Designing a helical minibinder against a bacterial ABM domain

The target was a bacterial ABM domain-containing protein: MPENLTVIAHLRAKPGQETALRDALTALVEPTLREPGCIAYDLHVAVDEAGSFHFHEVWRGPDEHAANLQRPHLRAFLAQADDLLDGDIHVNLLRRLAPVT

The starting design was an 81-residue minibinder: SEIEELEEAFEDFLEEIKKAKSEEEKYRIVSEFVNEAYKLIREAVKSGDEDAEEFIEYASNLITLAQNFGNPDVFEAFLEN

Computed backbone of the complex, before any changes:
Amino acid sequence: MPENLTVIAHLRAKPGQETALRDALTALVEPTLREPGCIAYDLHVAVDEAGSFHFHEVWRGPDEHAANLQRPHLRAFLAQADDLLDGDIHVNLLRRLAPVT
Amino acid sequence: SEIEELEEAFEDFLEEIKKAKSEEEKYRIVSEFVNEAYKLIREAVKSGDEDAEEFIEYASNLITLAQNFGNPDVFEAFLEN
Repeated sequence: MPENLTVIAHLRAKPGQETALRDALTALVEPTLREPGCIAYDLHVAVDEAGSFHFHEVWRGPDEHAANLQRPHLRAFLAQADDLLDGDIHVNLLRRLAPVT
Repeated sequence: SEIEELEEAFEDFLEEIKKAKSEEEKYRIVSEFVNEAYKLIREAVKSGDEDAEEFIEYASNLITLAQNFGNPDVFEAFLEN
């Protein structure tokens, strides 16, 4: 069986858009958790930079992760991304090497 | 166009993944393609093209393929052709 896919996505707010970006990203959480194959979708903010956010995502597989891009809630976020984001979204695809209890 | 840029990025991915010598290099190559695809999807959504939904579906399919080439078992079979 294929292992779950772990994804770390980093997003940075434009200066002055930190709260707006936080609200927009927070709105993605519940709809994304309802998607088939979404195991985890955790939003974090950097403790030393209020506009620096990370998603820690776990998906059952690549198909489910890629299907997220077609969901209306993600497309709605992407339509406003240029107004909110400073730079690109950076996505790291990870394979978990060591489970912990 | 975003389609031409996406296809060029995927061709570059295919050339680079064939040369990958370690799991770390393979994951870097897959991640670079995924990040480029995210950029192009964002541009397609911003431009308001009527074809944005079709582009997103196409790009998602290529992302799935790229992630599968990152699988060690698929990667070994790819190198043996």

The site combined a helical stretch of the target, from Pro62 to Asp82, with a loop and strand running from Leu85 to Arg95, and Leu5 on another strand. The binder's second helix lay along the target's Val91 and Arg95 and reached across to Leu69, Leu78 and Asp82. Its third helix faced the target's Pro62, Ala66, Gln70 and Arg75.

Every structure and every effect on binding described here was computed, and none was measured. Each mutant was compared with the parent, meaning the best design up to that point. Swapped residues always belong to the binder, and the partners they touch belong to the target.

The first mutant changed glutamate 53 to asparagine and glutamate 57 to methionine, both on the third helix. Glu53 had formed a salt bridge with Arg75, and Glu57 had rested against Gln70. The pair was predicted to leave binding about the same, so the parent stayed. Asn53 hydrogen bonded to Arg75, while Met57 only grazed Gln70. A neutral polar partner apparently served the arginine adequately here.

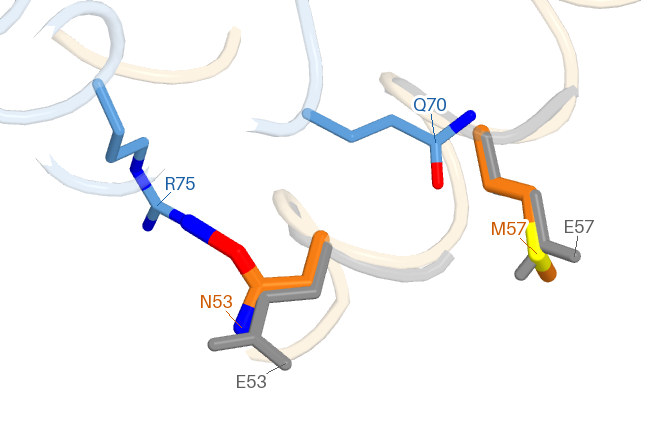
Glutamate 53 to asparagine and glutamate 57 to methionine near Gln70 and Arg75, with old side chains in gray, new ones in orange and target residues in blue. Only one of the repeated predictions is pictured each time, with dashes for its possible hydrogen bonds; the discussion ignores those that don't recur across predictions.

Next came lysine 39 to arginine, on the second helix, where the lysine had hardly reached Asp88. No real change in binding was predicted, and the swap was dropped. Arg39 did form a salt bridge with Asp88, but exposed charge pairs often gain little over their interactions with water.

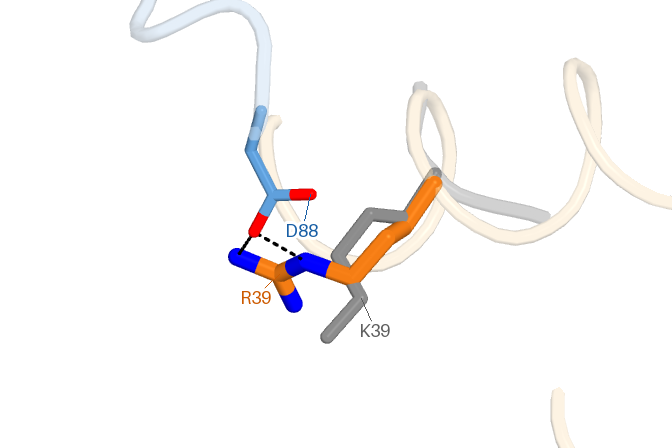
Lysine 39 to arginine beside the target's Asp88.

Arginine 42 to lysine was paired with glutamate 53 to methionine. Arg42, on the second helix, had lain against Ala81 and Leu85, paired with Asp82 and hydrogen bonded to the backbone of Gly87; Glu53 had paired with Arg75. Predicted binding held steady, and the parent remained. Lys42 reproduced the arginine's contacts, and Met53 leaned on Arg75 without a salt bridge, suggesting that the glutamate's charge was dispensable.

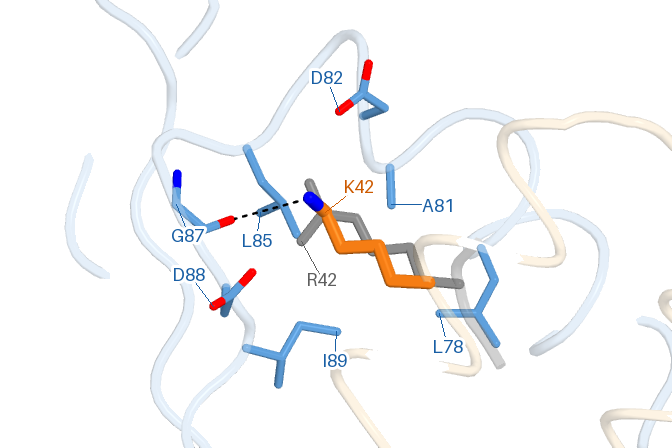
Arginine 42 to lysine among the target's Ala81, Asp82, Leu85 and Gly87.

Another mutant carried asparagine 35 to tryptophan and proline 72 to glutamine. Asn35, on the second helix, had touched Val91 and hydrogen bonded to its backbone, whereas Pro72, on the fourth, had no consistent partner. These swaps were predicted to weaken binding and were discarded. The mutant could not be placed reliably on the target. Tryptophan may have been too bulky so close to the strand, though losing the proline could also have affected the binder's fold.

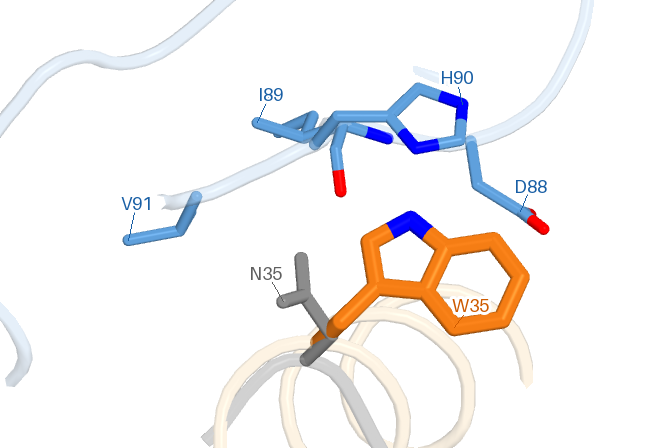
Asparagine 35 to tryptophan near the target's His90 and Val91.

Tyrosine 27 to phenylalanine was then combined with proline 72 to phenylalanine. Tyr27, early in the second helix, had pressed against Arg95 and hydrogen bonded to it, while Pro72 made no lasting contact. Binding was predicted to be essentially unchanged, and neither swap was kept. Phe27 still lay against Arg95, and Phe72 found no steady partner. The ring at 27 probably mattered more than its hydroxyl.

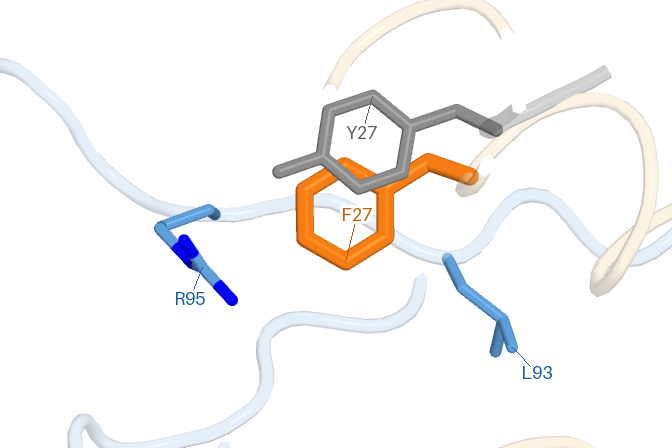
Tyrosine 27 to phenylalanine beside the target's Leu93 and Arg95.

Asparagine 35 to threonine came together with lysine 39 to arginine. The old residues had, respectively, bonded to the Val91 backbone and brushed Asp88. This mutant was predicted to improve binding and became the parent. Thr35 kept the backbone hydrogen bond, and Arg39 only skimmed Asp88. Nearby, the binder's Val30 now touched Leu93, and its Ser31 hydrogen bonded to that residue's backbone. Since Arg39 alone had made little difference, threonine was the likelier cause, perhaps because its compact side chain let the helix settle against the strand.

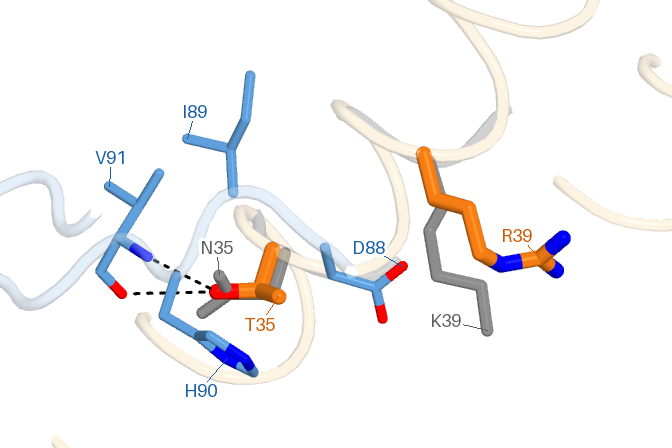
Asparagine 35 to threonine and lysine 39 to arginine along the target's Asp88, Ile89, His90 and Val91.

On the third helix, threonine 64, which had sat against Asp63, was changed to alanine. The single swap was predicted to strengthen binding and was carried forward. Ala64 itself made only faint contact with Pro62, Asp63 and Ala66, but the binder's Ile63 gained contact with Ala66, Glu57 with Gln70, and Gln67 hydrogen bonded to the Pro62 backbone. Removing the branched side chain probably let the helices fit more closely, and alanine also favors helix formation.

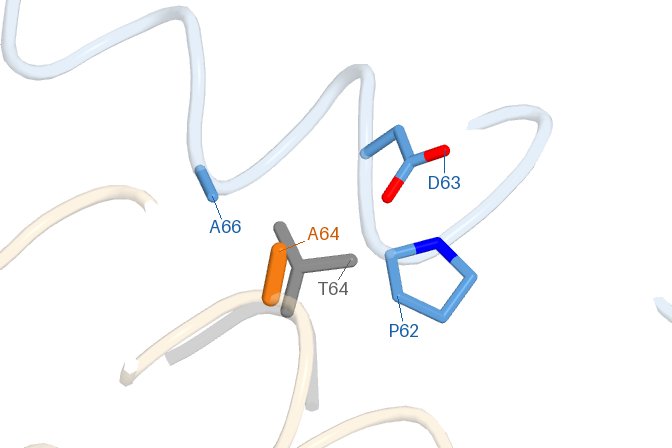
Threonine 64 to alanine facing the target's Pro62, Asp63 and Ala66.

Valine 34 to tyrosine and arginine 39 to aspartate altered second-helix residues that had rested on Val91 and Asp88, respectively. They were predicted to impair binding severely, and the parent stood. No trustworthy arrangement of the complex emerged. Tyrosine could have crowded the strand, and aspartate could have repelled Asp88, but the two effects could not be separated.

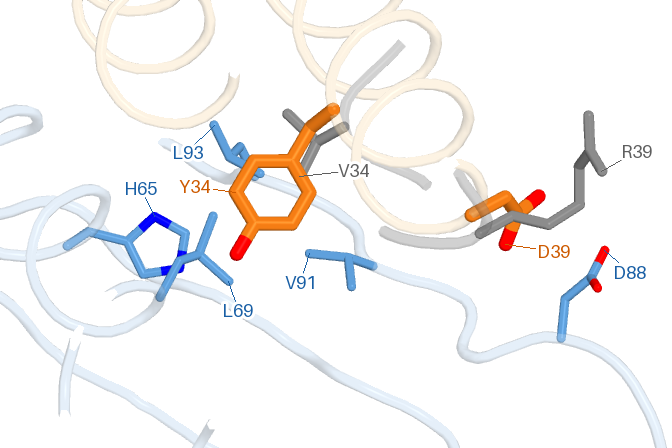
Valine 34 to tyrosine and arginine 39 to aspartate near the target's Asp88, Val91 and Leu93.

Arginine 39 to serine, on its own, shortened the side chain that lay against Asp88. The prediction for binding hardly moved, and arginine stayed. Ser39 scarcely reached the aspartate, which suggested that this position did not need a positive charge.

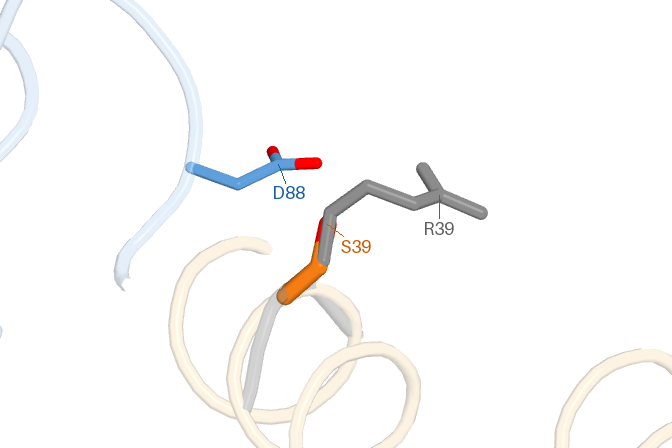
Arginine 39 to serine opposite the target's Asp88.

The following mutant changed alanine 64 to serine and glutamine 67 to leucine. Ala64 had lightly touched Pro62, Asp63 and Ala66. Gln67, further along the third helix, had contacted Pro62, His65 and Leu93, with hydrogen bonds to His65 and the Pro62 backbone. Binding was predicted to stay much as it was, so both were set aside. Ser64 touched Pro62 and hydrogen bonded to Asp63, while Leu67 nestled among Leu5, Pro62, His65 and Leu93. New nonpolar packing may have offset the glutamine's lost hydrogen bonds, or the swaps may have cancelled each other.

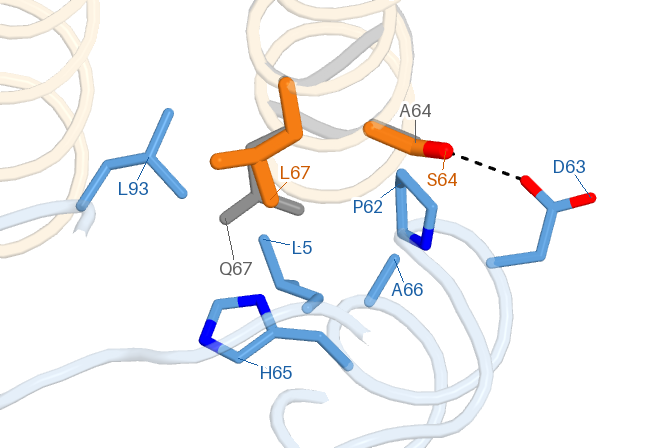
Alanine 64 to serine and glutamine 67 to leucine near the target's Leu5, Pro62, Asp63, His65 and Leu93.

Arginine 42 to methionine was tried with glutamate 53 to aspartate. In this parent, Arg42 had paired with Asp82, bonded to the Gly87 backbone and touched Ile89, while Glu53 had simply leaned on Arg75. Together they were predicted to improve binding, giving a new parent. Met42 lay against Ala81 and Ile89, Asp53 formed a salt bridge with Arg75, and the binder's Ile56 gained contact with Leu69. A nonpolar chain may have suited the largely hydrophobic surroundings of position 42, although the aspartate could also have contributed.

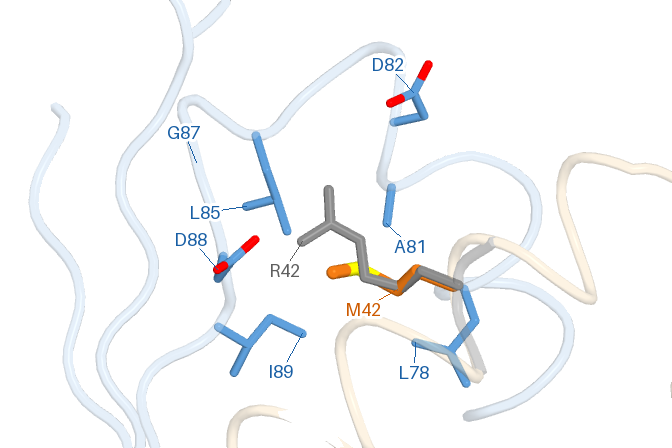
Arginine 42 to methionine among the target's Ala81, Asp82, Gly87 and Ile89.

Then came threonine 35 to tyrosine and aspartate 53 to tryptophan. Thr35 had touched His90 and bonded to the Val91 backbone, and Asp53 had paired with Arg75. The combination was predicted to weaken binding and was not retained. Both rings touched their neighbors, His90 and Arg75, but the hydrogen bond and salt bridge disappeared, as did the contacts of the binder's Val30 and Ser31 with Leu93. As with tryptophan earlier, a large ring at 35 may have pushed the helix off the strand, though Trp53 could share the blame.

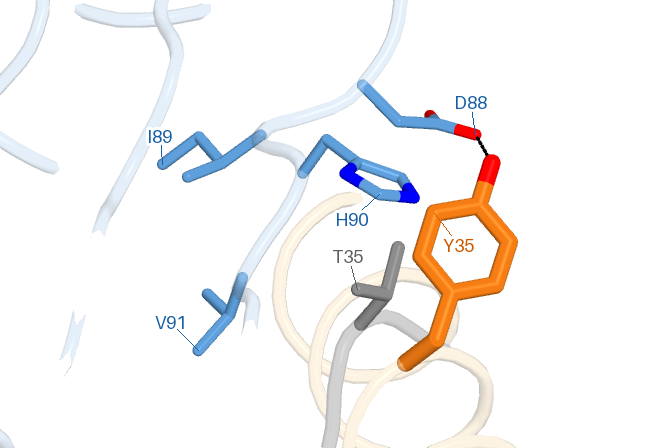
Threonine 35 to tyrosine beside the target's His90 and Val91.

Tyrosine 38 to methionine accompanied glutamine 67 to leucine. Tyr38, in the middle of the second helix, had spanned Leu69, Ile89 and Val91; Gln67 had touched Pro62 and Leu93 and hydrogen bonded to His65 and the Pro62 backbone. This pair was predicted to strengthen binding, and both swaps entered the parent. Met38 touched only Leu69, Leu67 again sat among Leu5, Pro62, His65 and Leu93, and the binder's Ala64 settled onto Pro62. The binder's Ile41 and Ile56 lost touch with Leu69. Leucine plausibly suited its mostly nonpolar pocket, but its earlier pairing had been neutral, so it could not take sole credit.

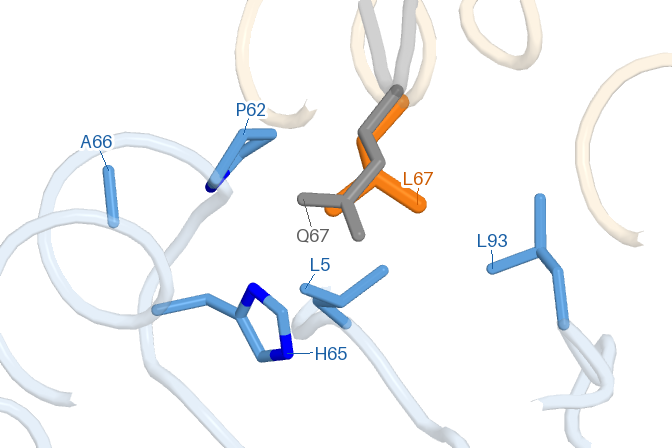
Glutamine 67 to leucine among the target's Leu5, Pro62, His65 and Leu93.

Glutamate 43 to lysine was joined by serine 60 to alanine. Glu43 had no regular partner, whereas Ser60, on the third helix, had lain against Ala66 and Leu69 and hydrogen bonded to Gln70. The predicted effect on binding was negligible, and the parent was kept. Lys43 also stayed clear of the target, and Ala60 touched the same residues as serine without the hydrogen bond. Small size seemed to be enough at 60.

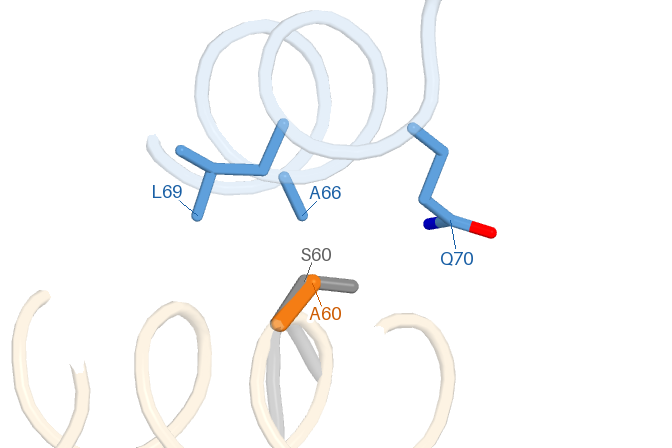
Serine 60 to alanine facing the target's Ala66, Leu69 and Gln70.

Lysine 46 to asparagine, near the end of the second helix, replaced a residue that had formed a salt bridge with Asp82. Binding was predicted to remain similar, so lysine stayed. Asn46 only brushed Leu78, Ala79 and Asp82, implying that this peripheral charge pair contributed little.

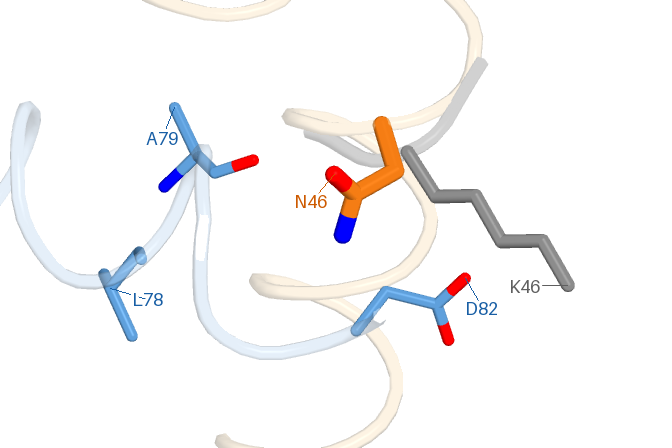
Lysine 46 to asparagine near the target's Leu78, Ala79 and Asp82.

Another mutant combined methionine 42 to leucine with asparagine 68 to leucine. Met42 had been touching Leu85 and Ile89, and Asn68, on the third helix, Pro62. These swaps were predicted to improve binding and were adopted. Leu42 rested on Ile89 and Leu68 on Pro62, so no new partner explained the gain. Leucine is less flexible than methionine and a better match for a proline ring than asparagine, and either could have helped.

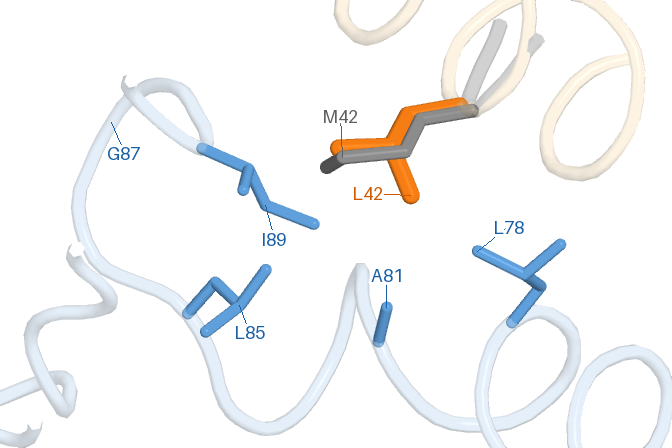
Methionine 42 to leucine near the target's Leu85 and Ile89.

Aspartate 53 to asparagine was paired with leucine 67 to serine. Asp53 had held the salt bridge to Arg75, and Leu67 had occupied the pocket of Leu5, Pro62, His65 and Leu93. The mutant was predicted to impair binding and was rejected. Asn53 still hydrogen bonded to Arg75, but Ser67 reached only Pro62. The binder's Ala64 also lost Pro62, and its Glu23 lost a salt bridge with Arg95. Because Asn53 had been tolerated before, the emptied pocket was the likelier cause.

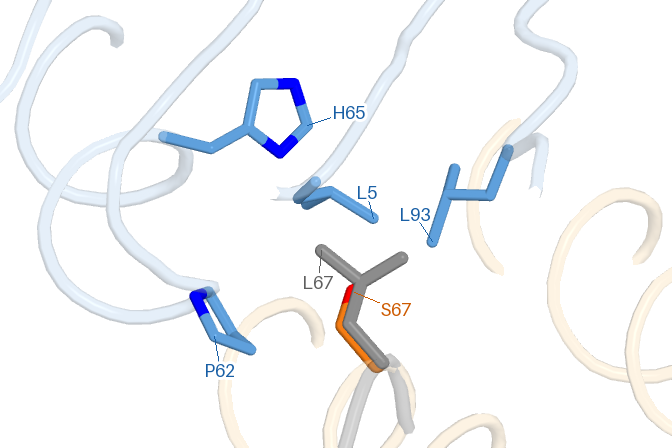
Leucine 67 to serine beside the target's Leu5, Pro62, His65 and Leu93.

Leucine 42 to phenylalanine and glutamate 57 to tyrosine replaced residues that had lain against Ile89 and Gln70, respectively. Weaker binding was predicted, and the parent was left in place. Phe42 touched Ala81 and Asp82 instead of Ile89, and Tyr57 made only glancing contact with Gln70. The rigid ring at 42 may have fitted poorly where flexible or smaller chains had been accepted, though neither swap was tested alone.

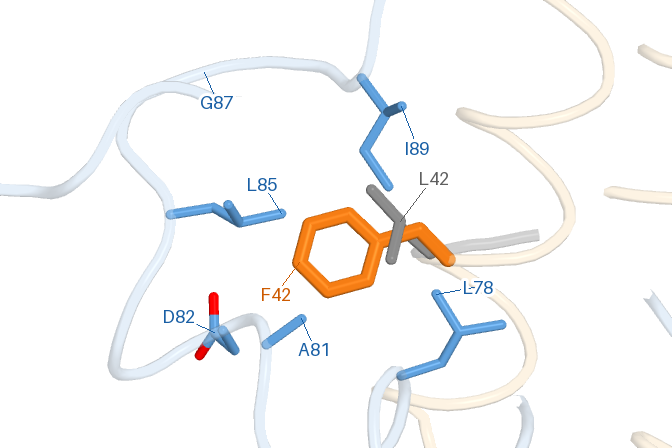
Leucine 42 to phenylalanine among the target's Ala81, Asp82 and Ile89.

The best design overall carried Thr35, Met38, Arg39, Leu42, Asp53, Ala64, Leu67 and Leu68. It was predicted to bind far better than the starting design, with a confidently modelled interface.

Its sequence was: SEIEELEEAFEDFLEEIKKAKSEEEKYRIVSEFVTEAMRLILEAVKSGDEDADEFIEYASNLIALALLFGNPDVFEAFLEN

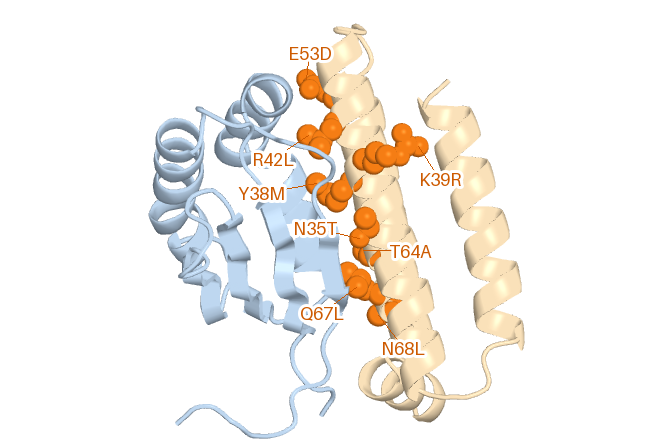
The whole final complex, with the target in pale blue, the binder in pale orange and side chains that differ from the start as orange spheres.

Against this target, the predictions favored a close fit of small and aliphatic side chains. On the binder's second helix, that meant Val30 and Val34 against the target's Leu93 and Val91, with Ser31 and Thr35 hydrogen bonding to the strand's backbone. It also meant an aromatic ring at 27 against Arg95, methionine at 38 on Leu69, leucine at 42 on Ile89, and valine at 45 against Leu78 and Ala79. On the third helix, the predictions favored small residues at 60 and 64, with alanine preferred over threonine at 64, leucine at 67 in the pocket between Leu5, Pro62, His65 and Leu93, and leucine at 68 over Pro62. Many of these preferences came from paired swaps, so their individual shares remained uncertain.

Salt bridges from binder positions 39 and 46 appeared optional, and 53 accepted several side chains, with aspartate facing Arg75 in the best design. The predictions argued against large rings at 35 and, less certainly, at 34, 42, 53 and 57. They also cautioned against a negative charge at 39, opposite the target's Asp88, and against a residue at 67 too small to fill its pocket.